# Tuning a minibinder against an ABM domain-containing protein

The target is an ABM domain-containing protein from Ustilaginaceae.

Target sequence: MINLVYTLGIQAKRAAEADKIIEMLKRVAARANSDEEPDCHGYIPGRSRDDPNTTIVFEQYDNKGSDVATQKHRAGEDFQALMAQAKGLTTSIDMKFFDHV

Starting minibinder: SDSATVRVKYNPETKTYDITQIFNGPDSFTVNIYGATEAQWEIYREELLERGFELKADGELPLEGGEEAIKRKEEFKDLAIEIAQEAAAKAAAQ

Structure prediction before any mutation:
Amino acid sequence: MINLVYTLGIQAKRAAEADKIIEMLKRVAARANSDEEPDCHGYIPGRSRDDPNTTIVFEQYDNKGSDVATQKHRAGEDFQALMAQAKGLTTSIDMKFFDHV
Amino acid sequence: SDSATVRVKYNPETKTYDITQIFNGPDSFTVNIYGATEAQWEIYREELLERGFELKADGELPLEGGEEAIKRKEEFKDLAIEIAQEAAAKAAAQ
């Protein structure tokens, strides 16, 4: 059952930096939506039309009795590469929690 | 100069917390967390305390970041999201 829903808002320094983030997000999303992350129920990136520096990712997980789903997500090589580079590419990261409906 | 600040704002209508973590310095950045439950906030707060932050009565940490917080600025940038995800997962398991 989905029990963790949030958006991750990523503010890049400039549009070129957003391009790099999106390139990495495509690989992160491919793994997250695959059988490698069975408890990830959705990992959907999008780029703002009116602010090309802004990217959002909508994420849904079933964290069954522990944080196994998000631990698996964070263990991915592409996720780790994104997080390592994000500090030089971004000005802010915004996380917003939602209830699953 | 480098500094680290965490501010928390409680919304009594929704019973949720908004958390802002600001790192100031040559390569400053901000992490914002919106809509955390009390259980999520409690876990996040404990993780911050373990990492050398000191909370005041209103949830604000010491200004100018203690030497330890400054030394761990890069670690905290990467970990703020991990801490929030872990806190949410632990709260949902209860």
């Amino acid at each position: 059952m989905i029990n963790l829903v949030y958006t991750l808002g990523i503010q890049a320094k400039r549009a070129a930096e957003a391009d790099k983030i999106i390139e990495m997000l495509k690989r992160v999303a491919a793994r997250a939506n695959s059988d490698e992350e069975p408890d990830c129920h959705g990992y959907i990136p999008g780029r703002s039309r009116d602010d090309p520096n802004t990217t959002i990712v909508f994420e849904q997980y079933d964290n069954k009795g522990s944080d196994v789903a998000t631990q698996k997500h964070r263990a991915g090589e592409d996720f780790q590469a994104l997080m390592a580079q994000a500090k030089g590419l971004t000005t802010s990261i915004d996380m917003k929690f939602f209830d699953h409906v | 100069s480098d500094s680290a600040t965490v501010r928390v704002k409680y919304n009594p209508e929704t019973k949720t917390y908004d958390i802002t973590q600001i790192f100031n310095g040559p390569d400053s950045f901000t992490v914002n967390i919106y809509g955390a439950t009390e259980a999520q906030w409690e876990i996040y707060r404990e993780e911050l305390l373990e990492r050398g932050f000191e909370l005041k009565a209103d949830g604000e940490l010491p200004l100018e970041g203690g030497e330890e917080a400054i030394k761990r600025k890069e670690e905290f940038k990467d970990l703020a999201i991990e801490i929030a995800q872990e806190a949410a997962a632990k709260a949902a398991a209860q």

Every structure and binding outcome here is computed, and none is measured.

## 1. Phe29 to Tyr, Thr30 to Glu, Gly35 to Ser, Ile81 to Arg

As a result of these binder substitutions, predicted affinity falls sharply from the starting design, which remains the reference. The variant has no reliable pose, so its contacts are unknown. Originally, Ile81 on helix 2 sits against target Leu8, Met83 and Ile93. Burying arginine's charge there is probably costly, though the other changes, all on strand 3, may contribute.

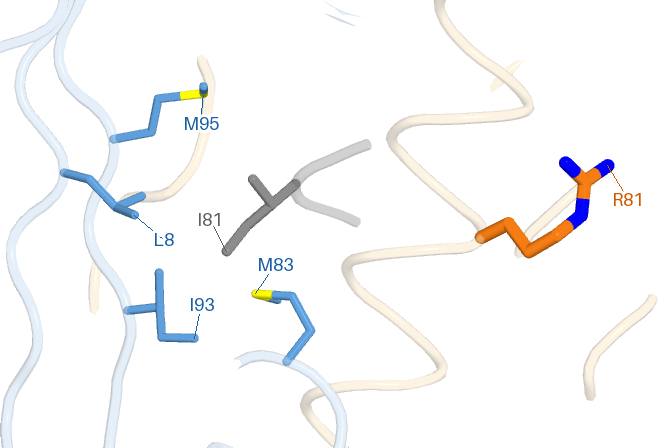
Ile81 to Arg, overlaid on the reference pose, with the old side chain gray, the new one orange and target Leu8, Met83, Ile93 and Met95 blue. In every panel, a dashed line is a polar contact in that particular model; the description keeps to bonds found in a majority of the models.

## 2. Ile81 to Ala

Next comes Ile81 to Ala alone. The prediction: much weaker binding, again without a trustworthy pose. Alanine is nonpolar but probably too short to reach target Leu8, Met83 and Ile93, which suggests that this patch needs hydrophobic bulk. Isoleucine stays.

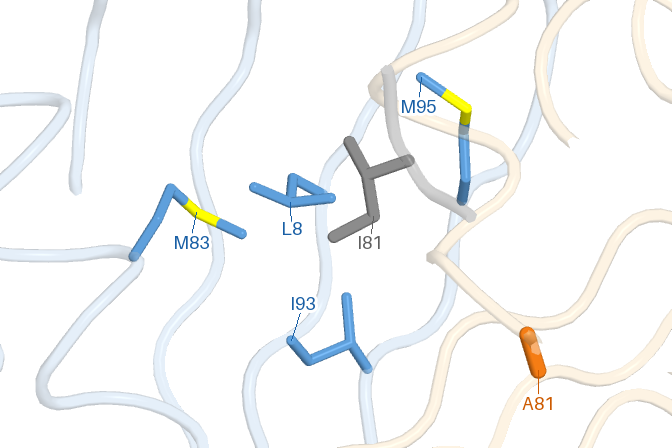
Ile81 to Ala, overlaid on the reference pose, beside target Leu8, Met83, Ile93 and Met95.

## 3. Asn32 to Thr, Tyr34 to Met, Ala36 to Ser, Ala88 to Asn

These changes seem to hurt predicted binding badly and are dropped. In the reference, binder Asn32 and Tyr34 pair through their backbones with the target strand spanning Ile93 to Phe97, while binder Ala88 rests on Phe97. The variant cannot be placed reliably. Losing Asn32's hydrogen bond to target Asp94, or putting a polar amide against Phe97, could be responsible.

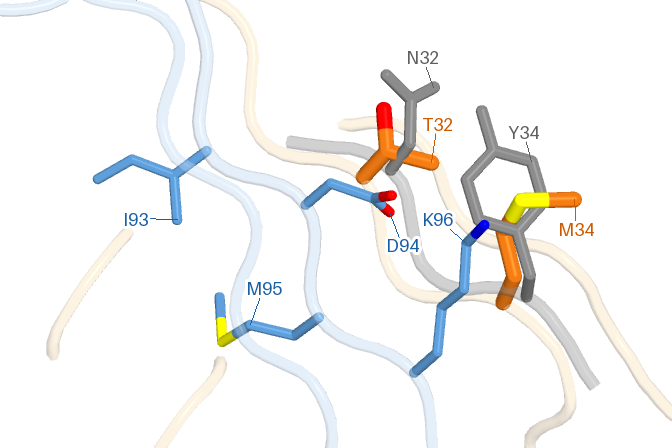
Tyr34 to Met and Asn32 to Thr, with target Ile93, Asp94, Met95 and Lys96.

## 4. Val31 to Leu

For Val31 to Leu, the predicted outcome is a large gain of affinity, making this the reference. On strand 3, valine only grazes target Ile93, whereas leucine packs against it. Binder Phe29 and Asp78 also gain packing with target Thr91 and Lys87, respectively. The extra carbon plausibly fills a gap beside the paired strands.

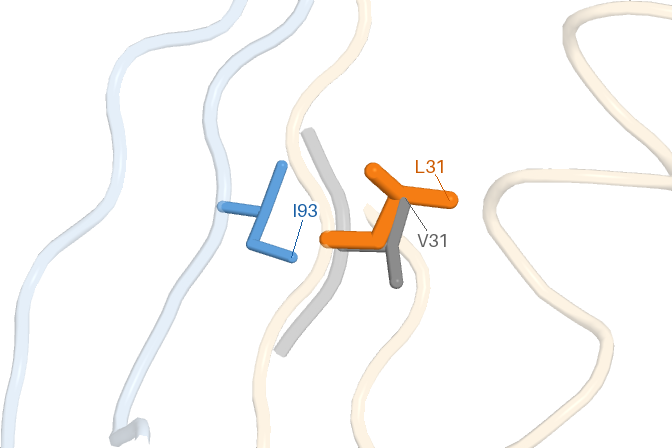
Val31 to Leu, beside target Ile93.

## 5. Thr5 to Ile, Leu31 to Val, Ile33 to Leu, Ala89 to Leu

With these substitutions, modelled affinity decreases steeply, so the reference stands. Restoring valine gives up the packing on target Ile93, a likely cause. On helix 2, Leu89 reaches target Leu4 but loses alanine's backbone hydrogen bond to target Asn63. Binder position 33 still meets target Phe97, and position 5 has no lasting contact.

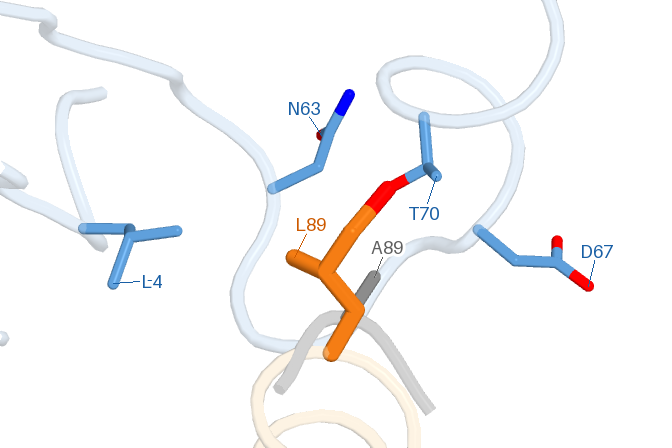
Ala89 to Leu, among target Leu4, Asn63, Asp67 and Thr70.

## 6. Ile33 to Phe, Tyr34 to Lys, Gln85 to Met, Ala93 to Leu

Consider these substitutions together. The prediction: greatly reduced binding, so the set is dropped. Lys34 forms a salt bridge with target Asp94 but loses tyrosine's backbone bond to target Phe97, perhaps fraying the strand pairing, although Phe33 still contacts Phe97. Met85 trades a hydrogen bond for packing, and Leu93 loses alanine's contact with target Gly65. No single substitution can be blamed.

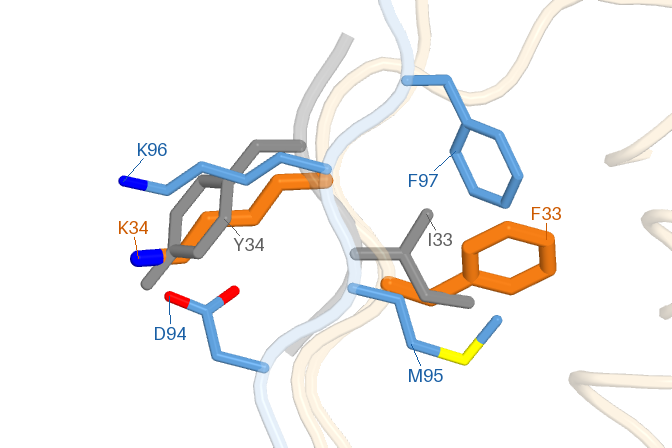
Tyr34 to Lys and Ile33 to Phe, along target Asp94, Met95, Lys96 and Phe97.

## 7. Ala89 to Lys

The Ala89 to Lys change seems to hurt predicted affinity severely, and alanine stays. Lysine gains a salt bridge with target Asp67, but approaches the positive target Arg74 and loses the backbone bond to target Asn63. Leucine here also lost that bond, so a small residue may let helix 2 sit closer.

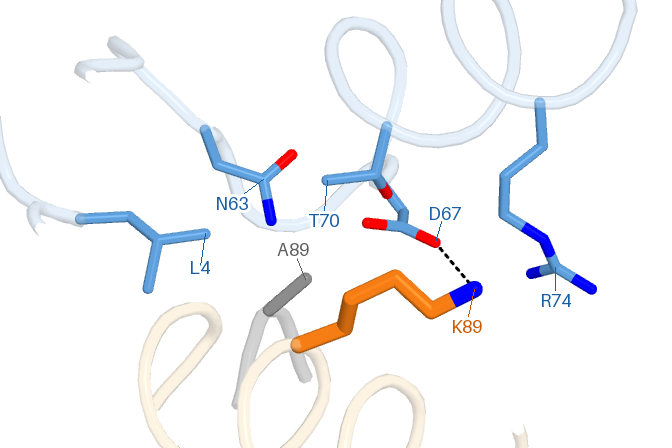
Ala89 to Lys, near target Asn63, Asp67, Thr70 and Arg74.

## 8. Lys77 to Arg

For Lys77 to Arg, the computed outcome is a gain of affinity, and the reference is updated. The local contacts do not explain it: on helix 2, lysine lies against target Lys87, while arginine hardly reaches it. Binder Glu82 gains a possibly helpful hydrogen bond to target Gln80, though binder Phe29 loses its packing on target Thr91.

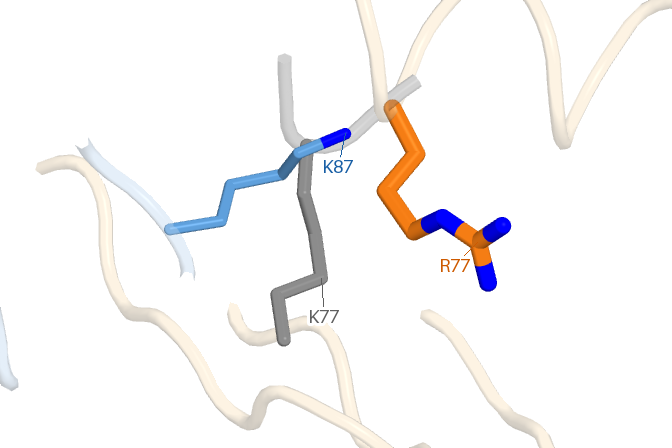
Lys77 to Arg, beside target Lys87.

## 9. Gln21 to Leu, Glu54 to Lys, Leu79 to Ser, Gln85 to Met

As a result of these substitutions, predicted affinity increases, and all are carried forward. Only position 85 steadily touches the target, where methionine exchanges glutamine's hydrogen bond to Tyr6 for packing on Arg74 and Phe79. Binder Glu82 also gains a salt bridge with Arg74. A flexible nonpolar chain plausibly suits this surface, but Met85 is never tested alone and also appears in the unsuccessful design 6.

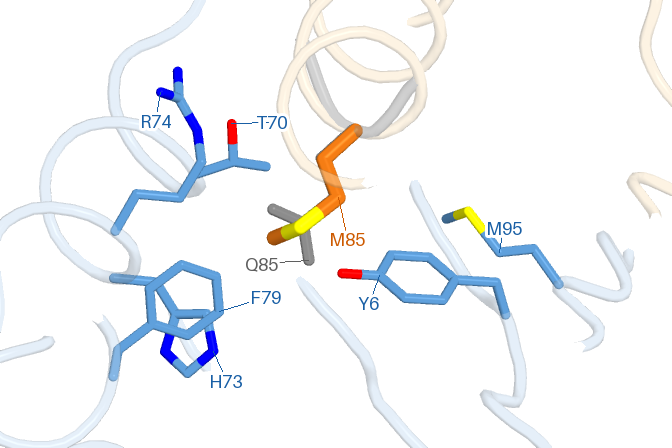
Gln85 to Met, among target Tyr6, Arg74, Phe79 and Met95.

## 10. Gln40 to Glu

Now take Gln40 to Glu, on helix 1. The prediction: reduced binding, so glutamine stays. Glutamine leans on target Phe97, while glutamate only brushes it, and binder Glu82 loses its salt bridge with target Arg74. The side chains are similar in shape, suggesting that negative charge is unwelcome beside this ring.

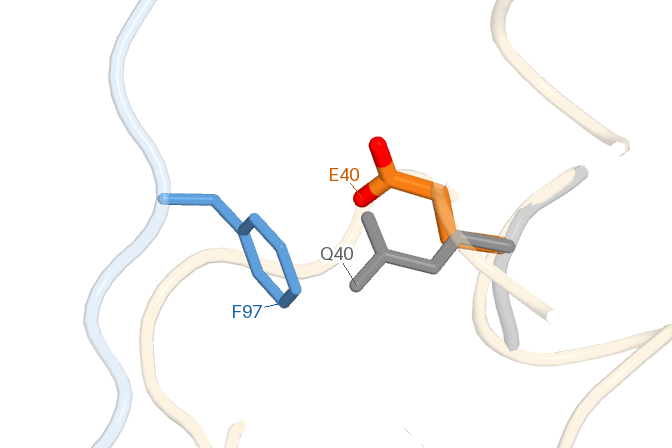
Gln40 to Glu, beside target Phe97.

## 11. Asn32 to Gln, Arg77 to His, Asp78 to Phe, Ala88 to Glu

This combination seems to hurt modelled binding greatly and is discarded. Gln32 preserves the backbone pairing but loses asparagine's hydrogen bond to target Asp94. Phe78 swaps a salt bridge with target Lys87 for hydrophobic contacts, Glu88 shifts from target Phe97 to Leu4, and His77 makes only glancing contact. The lost polar bonds or the new charge among nonpolar residues could each matter.

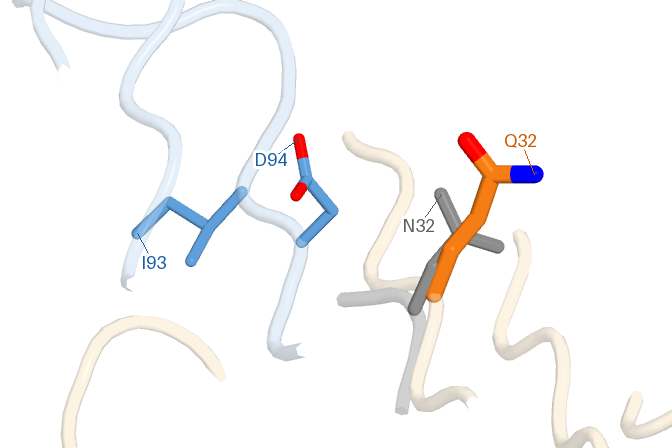
Asn32 to Gln, with target Ile93 and Asp94.

## 12. Ile33 to Leu

For Ile33 to Leu, the predicted outcome is essentially unchanged affinity, and the reference keeps isoleucine. Both isomers contact target Phe97. Leucine also reaches target Met95, but binder Leu31 and Ala84 lose that contact, so packing appears merely redistributed.

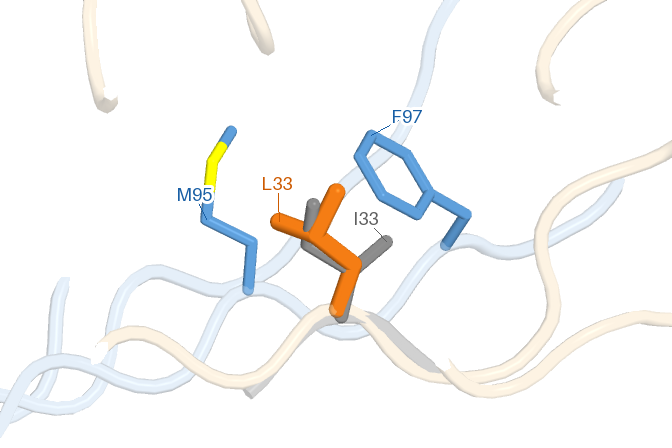
Ile33 to Leu, with target Met95 and Phe97.

## 13. Pro62 to Val, Ile81 to Leu

With this pair, computed affinity increases, giving a new reference. Isoleucine meets target Met83 and Ile93, whereas leucine meets target Leu8, Met83 and Met95. Binder Glu74 also gains a salt bridge with target Lys87. Unlike alanine or arginine, leucine preserves uncharged bulk, and its branching may fit better. Position 62, on strand 5, has no steady target contact but could contribute indirectly.

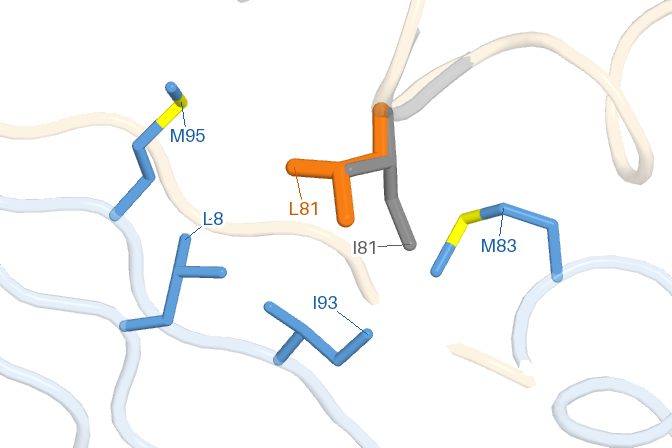
Ile81 to Leu, among target Leu8, Met83, Ile93 and Met95.

## 14. Thr30 to Tyr

Next is Thr30 to Tyr. The prediction: about the same binding, so threonine stays. Either residue forms backbone hydrogen bonds with target Thr91 and Ile93. Strand pairing uses main-chain atoms, which probably explains why a much larger side chain makes little difference.

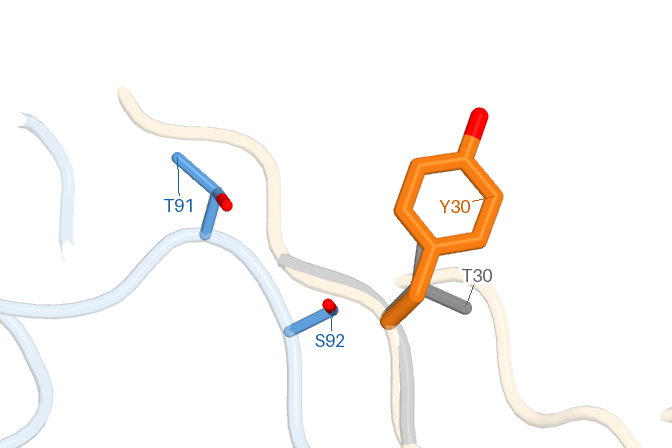
Thr30 to Tyr, beside target Thr91 and Ser92.

## 15. Phe29 to Ser, Gly35 to Phe, Arg77 to His, Lys90 to Tyr

These changes seem to hurt predicted affinity and are not kept. Phe29 lies across target Thr90 through Ile93, and serine replaces that broad packing with hydrogen bonds. His77 loses arginine's bond to the backbone of target Lys87. New packing by Phe35 on target Phe97 and by Tyr90 on target Ser66 apparently fails to compensate.

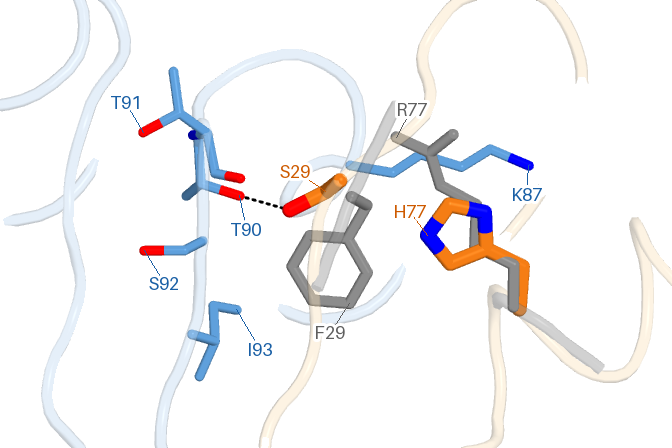
Phe29 to Ser and Arg77 to His, with target Lys87 and Thr90 through Ile93.

## 16. Gln40 to Tyr, Met85 to Trp

For this pair, the expected outcome is a loss of affinity, leaving the reference unchanged. Tyr40 makes fuller contact with target Phe97. Trp85 leaves target Arg74 but hydrogen-bonds to target Tyr6 and spreads onto Leu8 and Met83. Meanwhile, binder Leu81 loses target Leu8 and Met95, so the large ring may gain its contacts by crowding a neighbor.

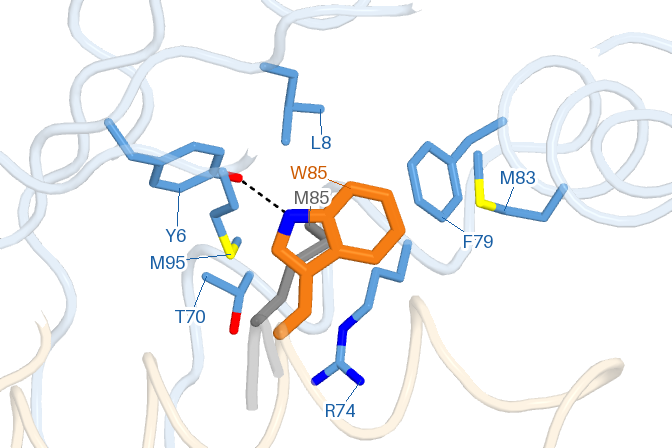
Met85 to Trp, among target Tyr6, Leu8, Phe79, Met83 and Met95.

## 17. Leu31 to Val, Met85 to Arg

As a result of these substitutions, predicted affinity decreases, and neither is kept. Valine again falls short of target Ile93. Arg85 hydrogen-bonds to target Tyr6 but gives up methionine's packing on target Arg74 and Phe79. Design 4 suggests that valine alone could explain the loss, so arginine's own effect is uncertain.

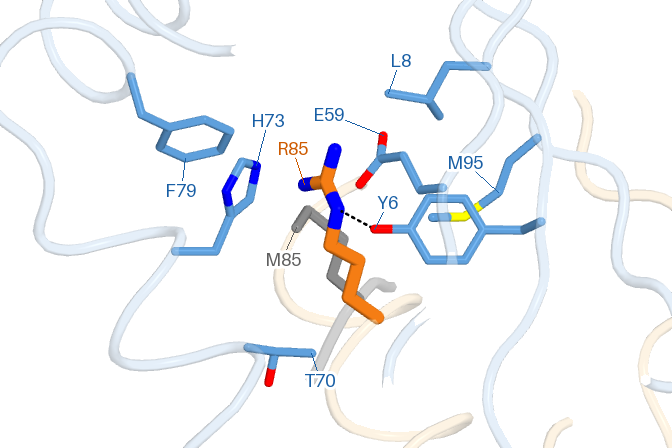
Met85 to Arg, near target Tyr6, Glu59, Phe79 and Met95.

## 18. Tyr34 to Gln

Consider Tyr34 to Gln. The prediction: little change in binding, and tyrosine stays. Glutamine loses the packing on target Asp94 but keeps contact with target Lys96 and the backbone bonds to target Met95 and Phe97. The ring appears dispensable while the pairing survives.

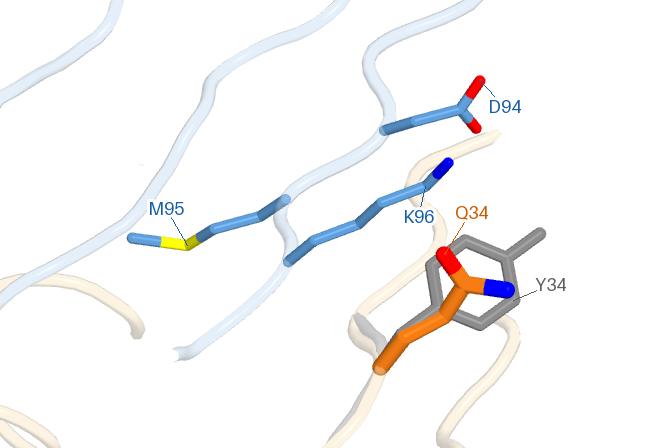
Tyr34 to Gln, along target Asp94, Met95 and Lys96.

## What the predictions favor

The best overall is design 13, with a confidently modelled interface and far better predicted binding than the start. It carries Gln21 to Leu, Val31 to Leu, Glu54 to Lys, Pro62 to Val, Lys77 to Arg, Leu79 to Ser, Ile81 to Leu and Gln85 to Met.

Final sequence: SDSATVRVKYNPETKTYDITLIFNGPDSFTLNIYGATEAQWEIYREELLERGFKLKADGELVLEGGEEAIKRKEEFRDSALEIAMEAAAKAAAQ

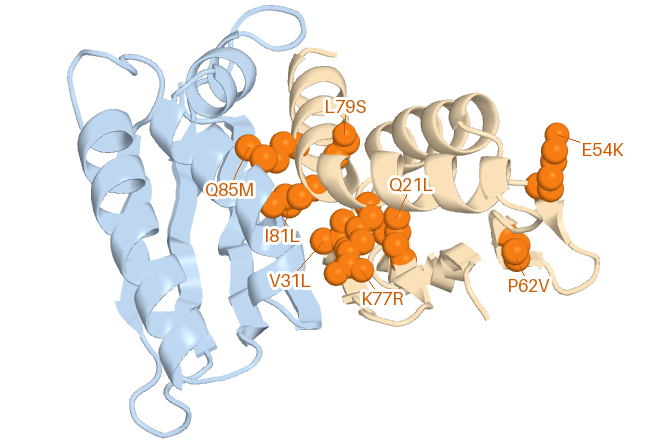
The final complex, with the target pale blue, the binder pale orange and side chains that differ from the start as orange spheres.

The predictions favor a binder whose strand 3 pairs with target Thr91 through Phe97, using the backbones of positions 30, 32 and 34. Tyrosine at 30 and glutamine at 34 are tolerated. The positions alongside supply hydrophobic packing: phenylalanine at 29, isoleucine or leucine at 33 and, most clearly, leucine at 31 against target Ile93. Asparagine at 32 adds a hydrogen bond to target Asp94.

On helix 2, they favor medium-sized nonpolar side chains facing target Leu8, Phe79, Met83 and Met95: leucine at 81 and methionine at 85, though both arrive with other substitutions. Arginine is preferred to lysine at 77, and alanine fits at 88 and 89. Binder Glu74 and Glu82 add polar links to target Lys87 and Gln80, respectively.

The predictions disfavor shrinking binder position 31 or 81, glutamate at 40 and lysine at 89. Combined substitutions also caution, less firmly, against charge at 81 or 88, tryptophan at 85, and gaining a salt bridge at the expense of backbone pairing.